Student: The target is Swi5-dependent recombination DNA repair protein 1 homolog, from Daphnia.

Target sequence: MENSMEQIIKRIKEKEEILRKLKMVKLHRAKHNTTELENLIKEWLGVCQQTLQDLEQKLKDQSSDSADIGIPKILEHLNIEPELVGYSIEDEMFTN

Starting antibody Fv, numbered sequentially along each chain: VH: EVQLVESGGGLVQPGGSLRLSCAASGFTLSDYDMHWVRQAPGKGLEWVASIDTDDGDTYYADSVKGRFTISADTSKNTAYLQMNSLRAEDTAVYYCARDLRSPHPLLRGRFDYWGQGTLVTVSS VL: DIQMTQSPSSLSASVGDRVTITCRASQSVTNLIAWYQQKPGKAPKLLIYSTDILYSGVPSRFSGSRSGTDFTLTISSLQPEDFATYYCQQADTYTGTWTFGQGTKVEIK

Computed backbone of the complex, before any changes:
């Protein structure tokens, strides 16, 4: 049985794919209500960021050594590009 | 027109209890999450409690956890805040607020409509 | 435990001025930041959510932006009706904690 971390990671990857699909739809609908589409993409970006923060905190709550847990390691494990979720490795924070 | 009307505030001694009501009109309460936010005299805003009206999940600020209970009665289109073991630091105007409608629960906490508030004074 | 620190605590400006209010997070936060306006004796009103999305019916002179942990509310041309106190807000949905900044009072000369 996979641990709860693997189940949460699977859900994060599903949300990332939804975000990528929404960005593709934005390209195809540029001639229509682009402000509403941009706002929707921004809101779902916020969902991805909040999910990553929730996962980081849950892993820290389950671990006796939280120093090895961080968003960069979660993104590396998931093979998710930091820029897709608005995270700066250099700045060690969300920037979008 | 969307309206929220709070009632039930007043003067109470420390250790006492009050029940606040938030009567909603112009929308169906069960379609929105509901919140209580308070403001002590001359101070800023402080979130107090929230209820997800779809699944009944509740959330509380640490300062009120265990003493306050948020609930909703969808048949009366009314949210409630039961306040027990009141302290002087609970003195504030209490606002109820509606969440901005969103397809995802993580987008909670954007309060688009507010009531006018009800004053709770906790004093010896 | 995330704290939001607003600056300045108060300011005075003339009609037509560009006004900037900053809210700094104590650590990295998501883009789930909102701004509210509160006039004396009234309930707050939502202006902006998700950092830079303008709430329906809010005048376009209001805008939001971000640089790192600094979030900014800008009023491009201050109007007499903009005299109010402004609050930023962030959410931490893991703990269920929603934190407001301490407020910025805008006075019109």
């Amino acid at each position: 049985m996979e641990n709860s971390m693997e189940q949460i990671i699977k859900r994060i990857k599903e949300k990332e794919e939804i975000l990528r699909k929404l960005k593709m739809v934005k390209l195809h609908r540029a001639k229509h209500n682009t402000t509403e589409l941009e706002n929707l993409i921004k809101e779902w970006l916020g969902v991805c960021q909040q999910t990553l923060q929730d996962l980081e905190q849950k892993l820290k709550d389950q671990s006796s050594d939280s120093a090895d847990i961080g968003i960069p390691k979660i993104l590396e494990h998931l093979n998710i590009e930091p820029e897709l979720v608005g995270y700066s490795i250099e700045d060690e924070m969300f920037t979008n | 027109e969307v309206q929220l009307v709070e009632s039930g505030g007043g003067l109470v001694q420390p250790g006492g209890s009050l029940r606040l009501s938030c009567a909603a009109s112009g929308f169906t309460l069960s379609d929105y999450d509901m919140h209580w936010v308070r403001q002590a005299p001359g101070k800023g805003l402080e979130w107090v409690a929230s209820i997800d009206t779809d699944d009944g999940d509740t959330y509380y600020a640490d300062s009120v956890k265990g003493r306050f209970t948020i609930s909703a009665d969808t048949s009366k289109n009314t949210a409630y805040l039961q306040m027990n073991s009141l302290r002087a630091e609970d003195t504030a105007v209490y606002y109820c607020a509606r969440d901005l409608r969103s397809p995802h629960p993580l987008l909670r906490g954007r309060f688009d409509y507010w009531g006018q508030g009800t004053l709770v004074t906790v004093s010896s | 435990d995330i704290q939001m620190t607003q600056s300045p605590s108060s300011l005075s400006a003339s009609v037509g001025d560009r006004v900037t209010i900053t809210c700094r997070a104590s650590q990295s936060v998501t883009n789930l930041i909102a701004w509210y306006q509160q006039k004396p004796g009234k309930a707050p009103k939502l202006l902006i959510y998700s950092t830079d999305i303008l709430y329906s019916g809010v005048p376009s002179r209001f805008s939001g932006s971000r640089s790192g942990t600094d979030f900014t509310l800008t009023i491009s041309s201050l109007q007499p009706e903009d005299f109010a106190t402004y609050y930023c807000q962030q959410a931490d949905t893991y703990t269920g904690t929603w934190t407001f900044g301490q407020g910025t009072k805008v006075e019109i000369k």

Tutor: Every structure and effect here is a computed prediction of the interface, not a measurement.

Student: The first candidate is light Y94->D, in CDR-L3. The tyrosine lies against target D54, Q57, K58 and D61, hydrogen bonding to both aspartates. What happens?

Tutor: Predicted affinity falls sharply, and no reliable binding arrangement emerges. The swap removes a broad ring and puts a negative charge near two acidic residues, both plausible costs. The starting design remains the reference, our best so far.

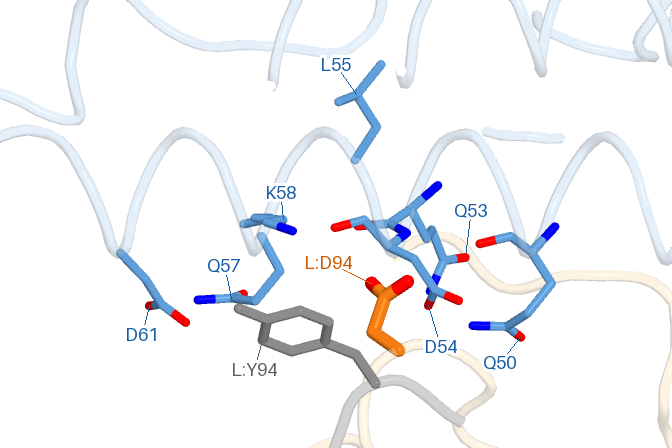
Light Y94->D overlaid on the reference pose near target D54, K58 and D61, with the old side chain gray, the new orange and target residues blue. Each close-up shows one of several predicted models, with close polar atoms joined by dashes; the description keeps to bonds found in a majority of the models.

Student: What about light N31->D? This CDR-L1 asparagine hydrogen bonds to the backbone of target K42, and through its own backbone to target Q49.

Tutor: It is predicted to be very harmful, leaving the docking uncertain. Aspartate has nearly the same shape but cannot donate a side-chain hydrogen bond, which the target backbone probably needs.

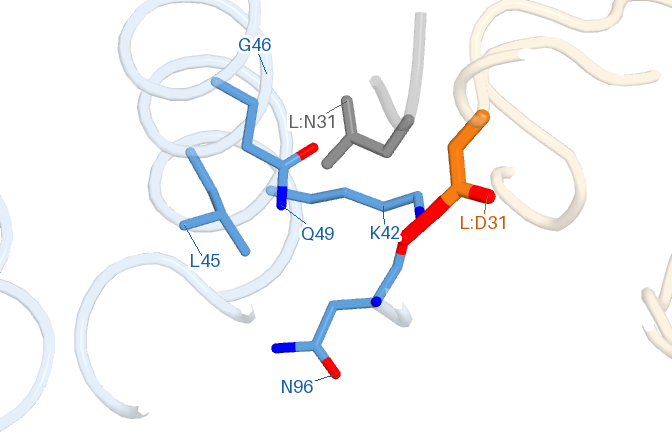
Light N31->D beside target K42, G46 and Q49.

Student: And light T30->Q, next door? The threonine rests against target Q49, Q50 and Q53.

Tutor: That is expected to be a much weaker binder, with no dependable pose. Glutamine may be too long for a position so close to the target helix.

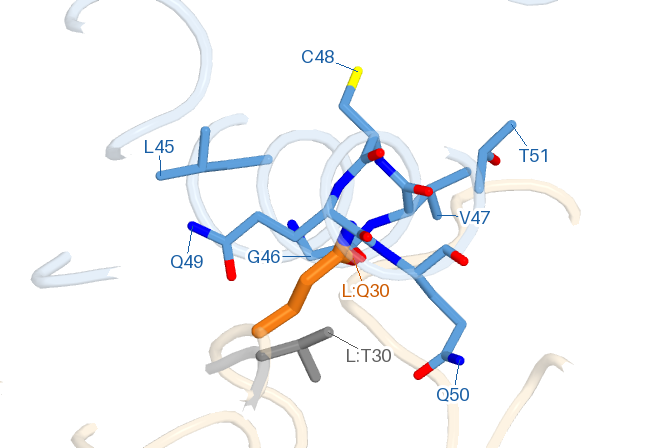
Light T30->Q superimposed on the reference pose near target G46, Q49 and Q50.

Student: Light L32->F changes a leucine that touches target G46. How does it fare?

Tutor: It is predicted to be harmless, without a gain, so the reference stands. The ring also reaches target V47 and Q50, and light D92 gains a hydrogen bond to Q50. However, heavy L106 loses target Q50 and T51, and light T93 loses its bond to target D54. These changes may cancel.

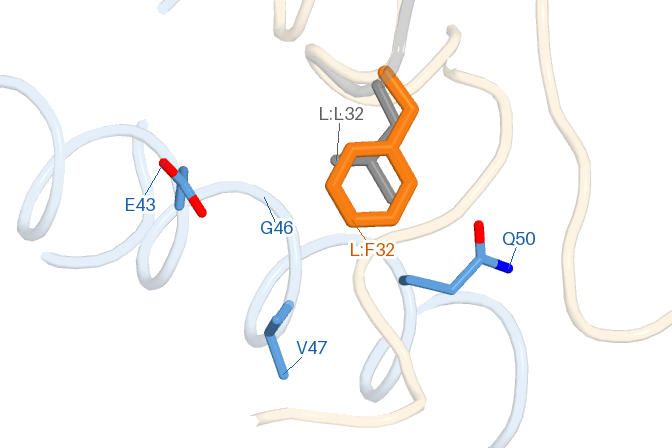
Light L32->F with target G46, V47 and Q50.

Student: Suppose we combine heavy L107->R with light T51->I, I53->L and T93->W. Heavy L107 contacts target E43 and V47. Light T51 grazes target K42, light I53 meets target N39, K42 and E43, and light T93 hydrogen bonds to target Q50 and D54.

Tutor: This candidate greatly underperforms in silico and has no trustworthy pose. Burying arginine or replacing a small hydrogen-bonding residue with tryptophan could be costly, but the four effects cannot be separated.

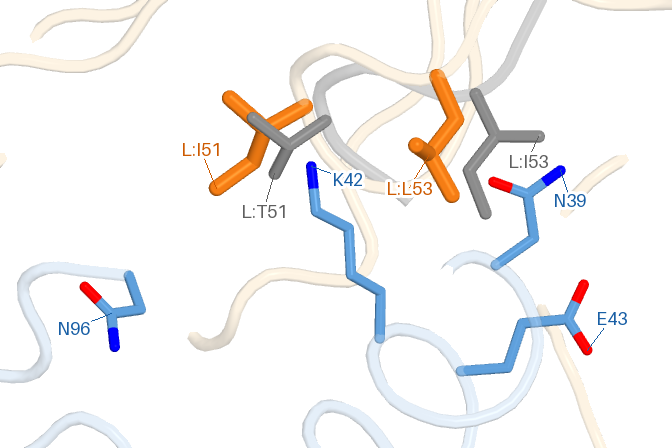
Light I53->L and T51->I near target N39, K42 and E43.

Student: How about heavy L106->R with light N31->V, I53->T and Y94->L? Heavy L106 covers target V47, Q50 and T51, while the light residues hold the contacts already described, around target K42 and D54.

Tutor: The set is predicted to impair binding severely, and its placement is unresolved. Valine and leucine cannot make the side-chain hydrogen bonds of light N31 and Y94, though any of the swaps could contribute.

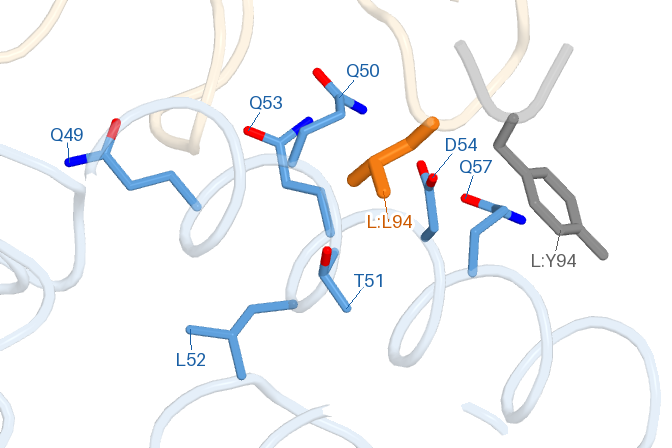
Light Y94->L overlaid on the reference pose near target Q53, D54 and Q57.

Student: Back at the leucine facing target G46, what does light L32->M do?

Tutor: Predicted affinity rises, and this becomes the reference. Methionine keeps target G46 and adds V47, although heavy L106 loses target Q50 and T51. Glycine leaves the helix surface open, and a flexible, nonpolar chain may settle there well. Phenylalanine also reaches V47, so that contact alone does not explain the gain.

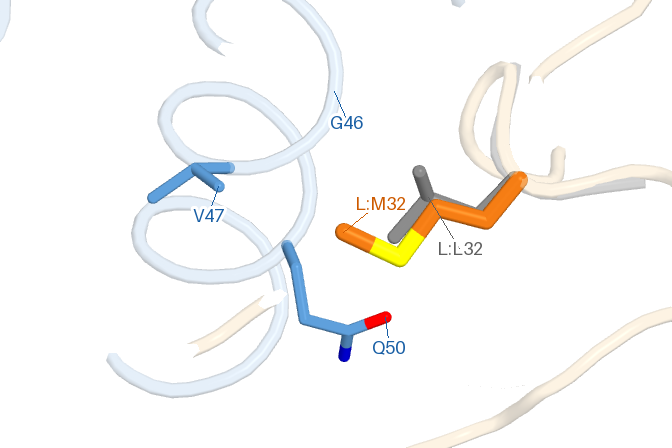
Light L32->M with target G46, V47 and Q50.

Student: Now take heavy P103->G and R110->F with light S28->Y and I53->R. In CDR-H3, P103 brushes target L40 and E43, and R110 has no consistent partner. Light S28 touches target M93 and hydrogen bonds to target Q53 and F94, while light I53 sits against target N39, K42 and E43.

Tutor: Together they are predicted to be very harmful, and no convincing complex forms. Tyrosine might crowd the target loop, or arginine might repel target K42, but neither idea is tested alone.

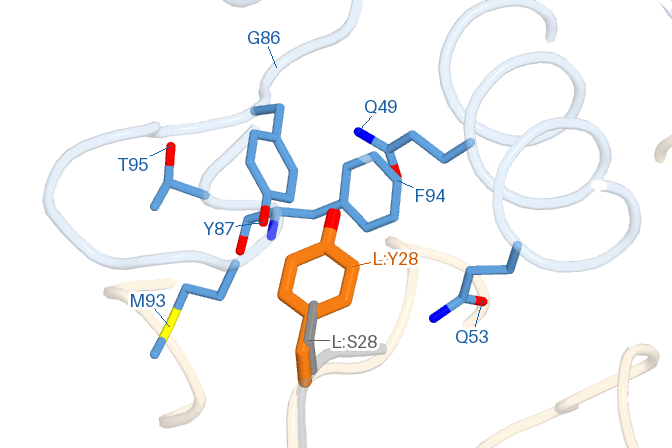
Light S28->Y placed on the reference pose near target Q53, M93 and F94.

Student: What if the methionine over target G46 and V47 changes again, with light M32->R?

Tutor: We get what is expected to be a weaker binder, so methionine stays. Arginine touches target G46 and hydrogen bonds to Q50, but gives up V47. Light T93 loses its own bond to target Q50, and light Y49 and I53 lose target E43. The charged group seems to displace existing contacts.

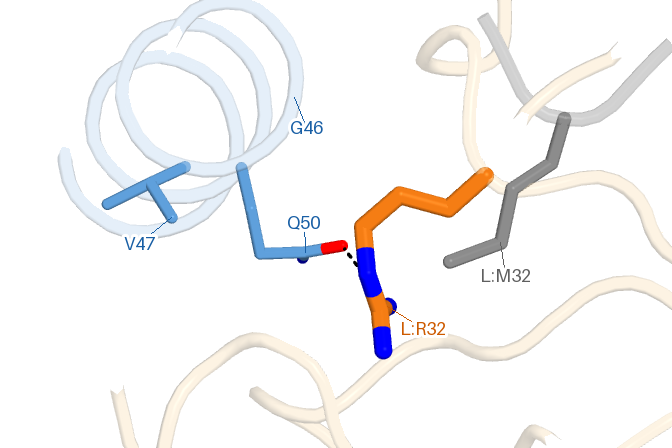
Light M32->R beside target G46, V47 and Q50.

Student: Consider heavy H104->P with light T30->V, T93->I and Y94->D. Here heavy H104 touches target W44, light T30 meets target Q49 and Q50, light T93 bonds to that Q50, and light Y94 spans target D54 to D61.

Tutor: Predicted affinity falls steeply, with no credible pose. Light Y94->D has a similar effect alone and could be enough, so we learn little about the others.

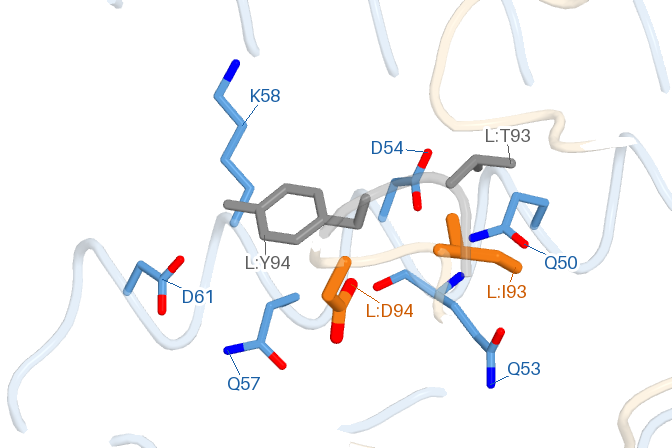
Light Y94->D and T93->I overlaid on the reference pose near target Q50, D54 and D61.

Student: What about heavy P103->W, where the proline only skims target L40 and E43?

Tutor: It is predicted to improve binding and becomes the reference, keeping light M32. Tryptophan lies against target L40, E43 and W44 and hydrogen bonds to E43. Its large ring and NH donor appear to suit this mixed hydrophobic and acidic patch. That apparently outweighs losing heavy H104's contact with target W44, light M32's with target V47, and light Y49's bond to target E43.

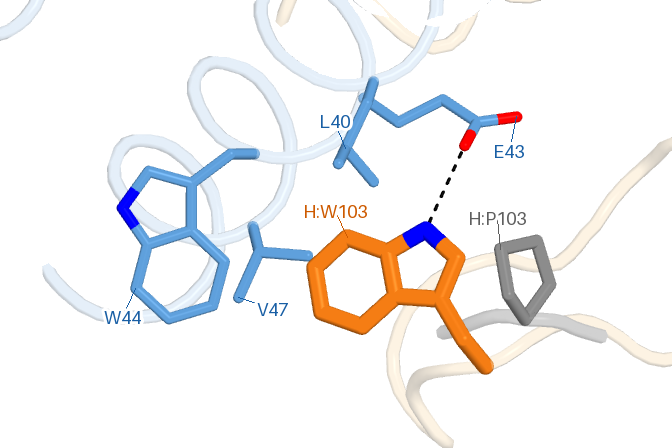
Heavy P103->W among target L40, E43, W44 and V47.

Student: Another candidate reverses that with heavy W103->P and adds light V29->F, N31->L and D52->N. Besides the tryptophan's contacts, light V29 grazes target Q53 and F94, light N31 bonds to target K42 and Q49, and light D52 forms a salt bridge with that K42.

Tutor: It underperforms in silico by a wide margin, and its pose is uncertain. It gives up the helpful tryptophan, an amide donor and a charge pair at once, so their shares are unknown.

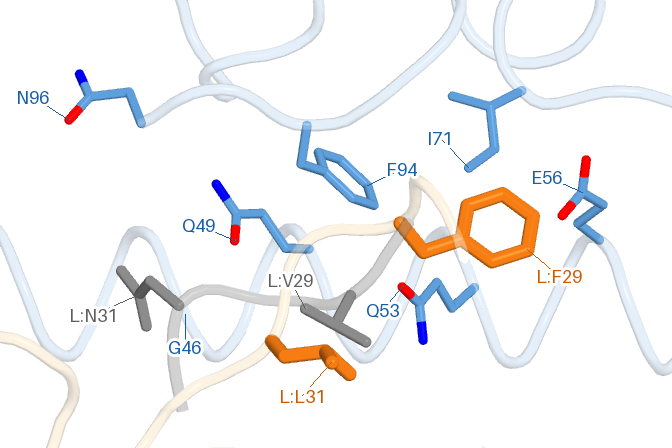
Light N31->L and V29->F superimposed on the reference pose near target Q49, Q53 and F94.

Student: And light T30->S, at the threonine against target Q49 and Q50?

Tutor: Predicted affinity is about unchanged, and the reference keeps threonine. Serine retains both contacts, hydrogen bonds to target Q50 and makes a backbone bond to target Q53. Small contacts also appear elsewhere, without a net benefit. Together with the glutamine result, this suggests that a small side chain fits here.

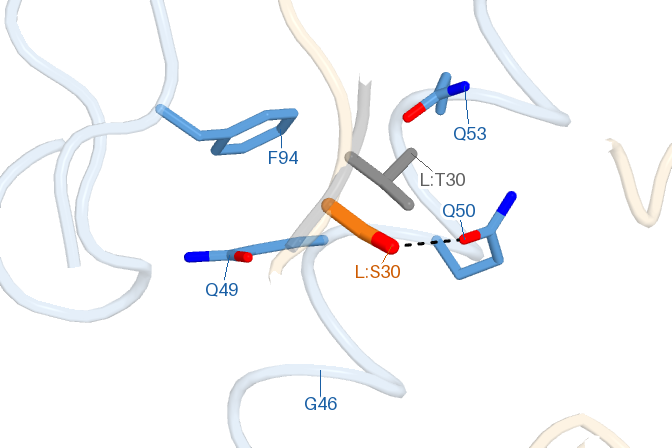
Light T30->S with target Q49, Q50 and Q53.

Student: What if light T30->S comes with heavy S102->G, heavy L107->I and light W98->I? Light T30 still meets target Q49 and Q50, heavy S102 brushes target E43, heavy L107 contacts target E43 and V47, and light W98 has no regular target contact.

Tutor: This candidate outperforms the reference in silico, and all four swaps carry forward. Light S30 bonds as before, heavy I107 touches only target V47, and heavy G102 and light I98 make no lasting target contact. Heavy W103 gains target V47, heavy L106 gains target T51, and heavy R110 reaches target E43. CDR-H3 may be settling differently, but no single swap can take the credit.

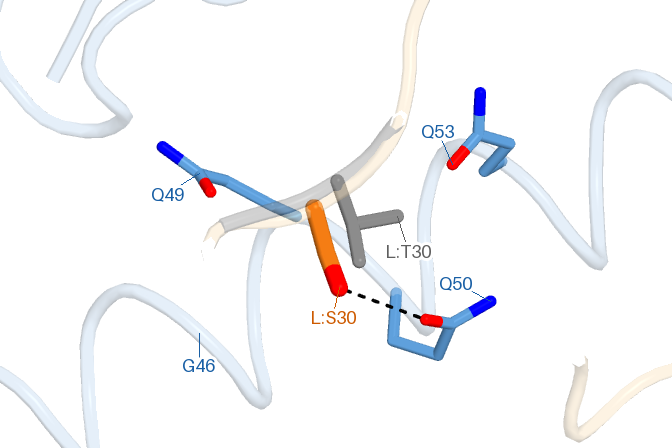
Light T30->S beside target G46, Q49, Q50 and Q53.

Student: How does heavy I107->Y do, replacing the isoleucine on target V47?

Tutor: It is predicted to impair binding, so isoleucine stays. Tyrosine touches target E43 and V47, and heavy L106 and light M32 each gain a contact. But heavy W103 loses target V47 and its hydrogen bond to E43, and heavy L106 loses target T51. The added ring probably crowds its neighbors.

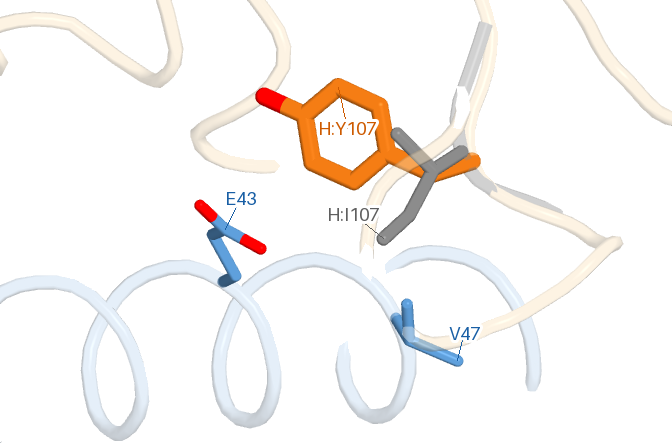
Heavy I107->Y with target E43 and V47.

Student: What about light Y94->E? The tyrosine still lies along target D54, Q57, K58 and D61, hydrogen bonding to D61.

Tutor: This is expected to be a far weaker binder. Glutamate keeps only the packing with target Q57 and brings its charge close to target D54 and D61. As with aspartate, repulsion and lost ring surface are the likely causes.

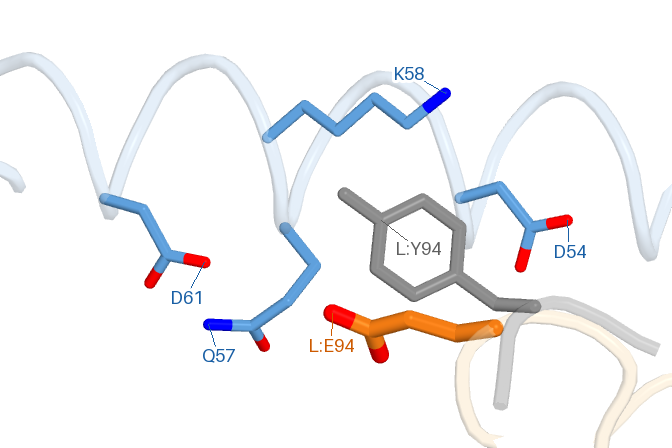
Light Y94->E near target D54, Q57, K58 and D61.

Student: And light D52->E, at the CDR-L2 salt bridge to target K42?

Tutor: The swap is predicted to be harmless but no better, so aspartate stays. Glutamate preserves the bridge and also packs against the lysine, while heavy W103 picks up target L40. Either length of acidic side chain seems to serve.

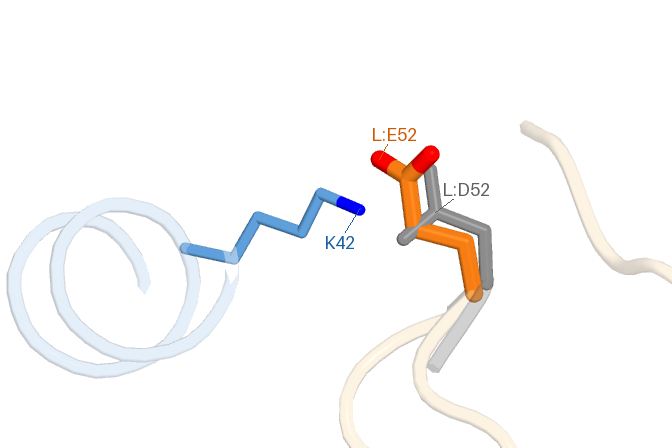
Light D52->E with target K42.

Student: Which design is best overall?

Tutor: The one carrying heavy S102->G, P103->W and L107->I with light T30->S, L32->M and W98->I. It is expected to be a much stronger binder than the start, and its interface is modelled with confidence.

Final sequence: VH: EVQLVESGGGLVQPGGSLRLSCAASGFTLSDYDMHWVRQAPGKGLEWVASIDTDDGDTYYADSVKGRFTISADTSKNTAYLQMNSLRAEDTAVYYCARDLRGWHPLIRGRFDYWGQGTLVTVSS VL: DIQMTQSPSSLSASVGDRVTITCRASQSVSNMIAWYQQKPGKAPKLLIYSTDILYSGVPSRFSGSRSGTDFTLTISSLQPEDFATYYCQQADTYTGTITFGQGTKVEIK

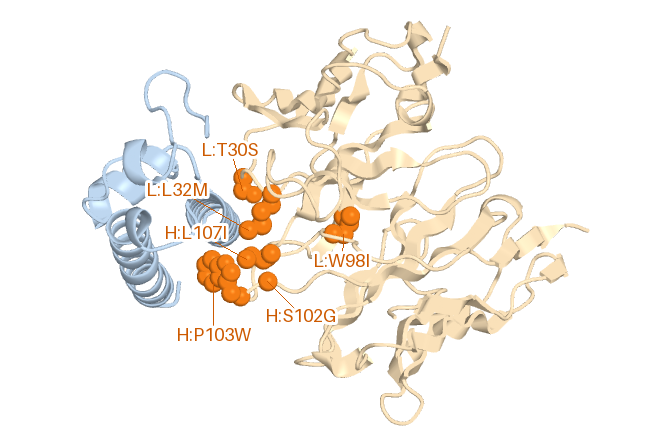
The final complex, with the target pale blue, the binder pale orange and side chains that differ from the start as orange spheres.

Student: What does this target want from a binder?

Tutor: The predictions favor covering its helix from N39 to D61. Heavy 103 suits tryptophan, which packs on target W44 and V47 and bonds to E43, an acid also paired with heavy R110. Aliphatic residues at heavy 106 and 107 cover target T51 and V47, and flexible methionine at light 32 lies over target G46.

The favored polar contacts come from a small hydroxyl residue at light 30 by target Q50, asparagine at light 31 for the backbone of target K42, and an acid at light 52 for that lysine's charge. Tyrosine at light 94 spans target D54 to D61. Light T93 bonds to target Q50 and D54, and light S28 and framework R66 hold the target loop around F94, though none of these three is tested alone.

The predictions disfavor acids at light 31 or 94, glutamine at light 30, arginine at light 32 and tyrosine at heavy 107. They also caution against changing several hydrogen-bonding residues at once, or valuing a new contact without checking what its neighbors lose.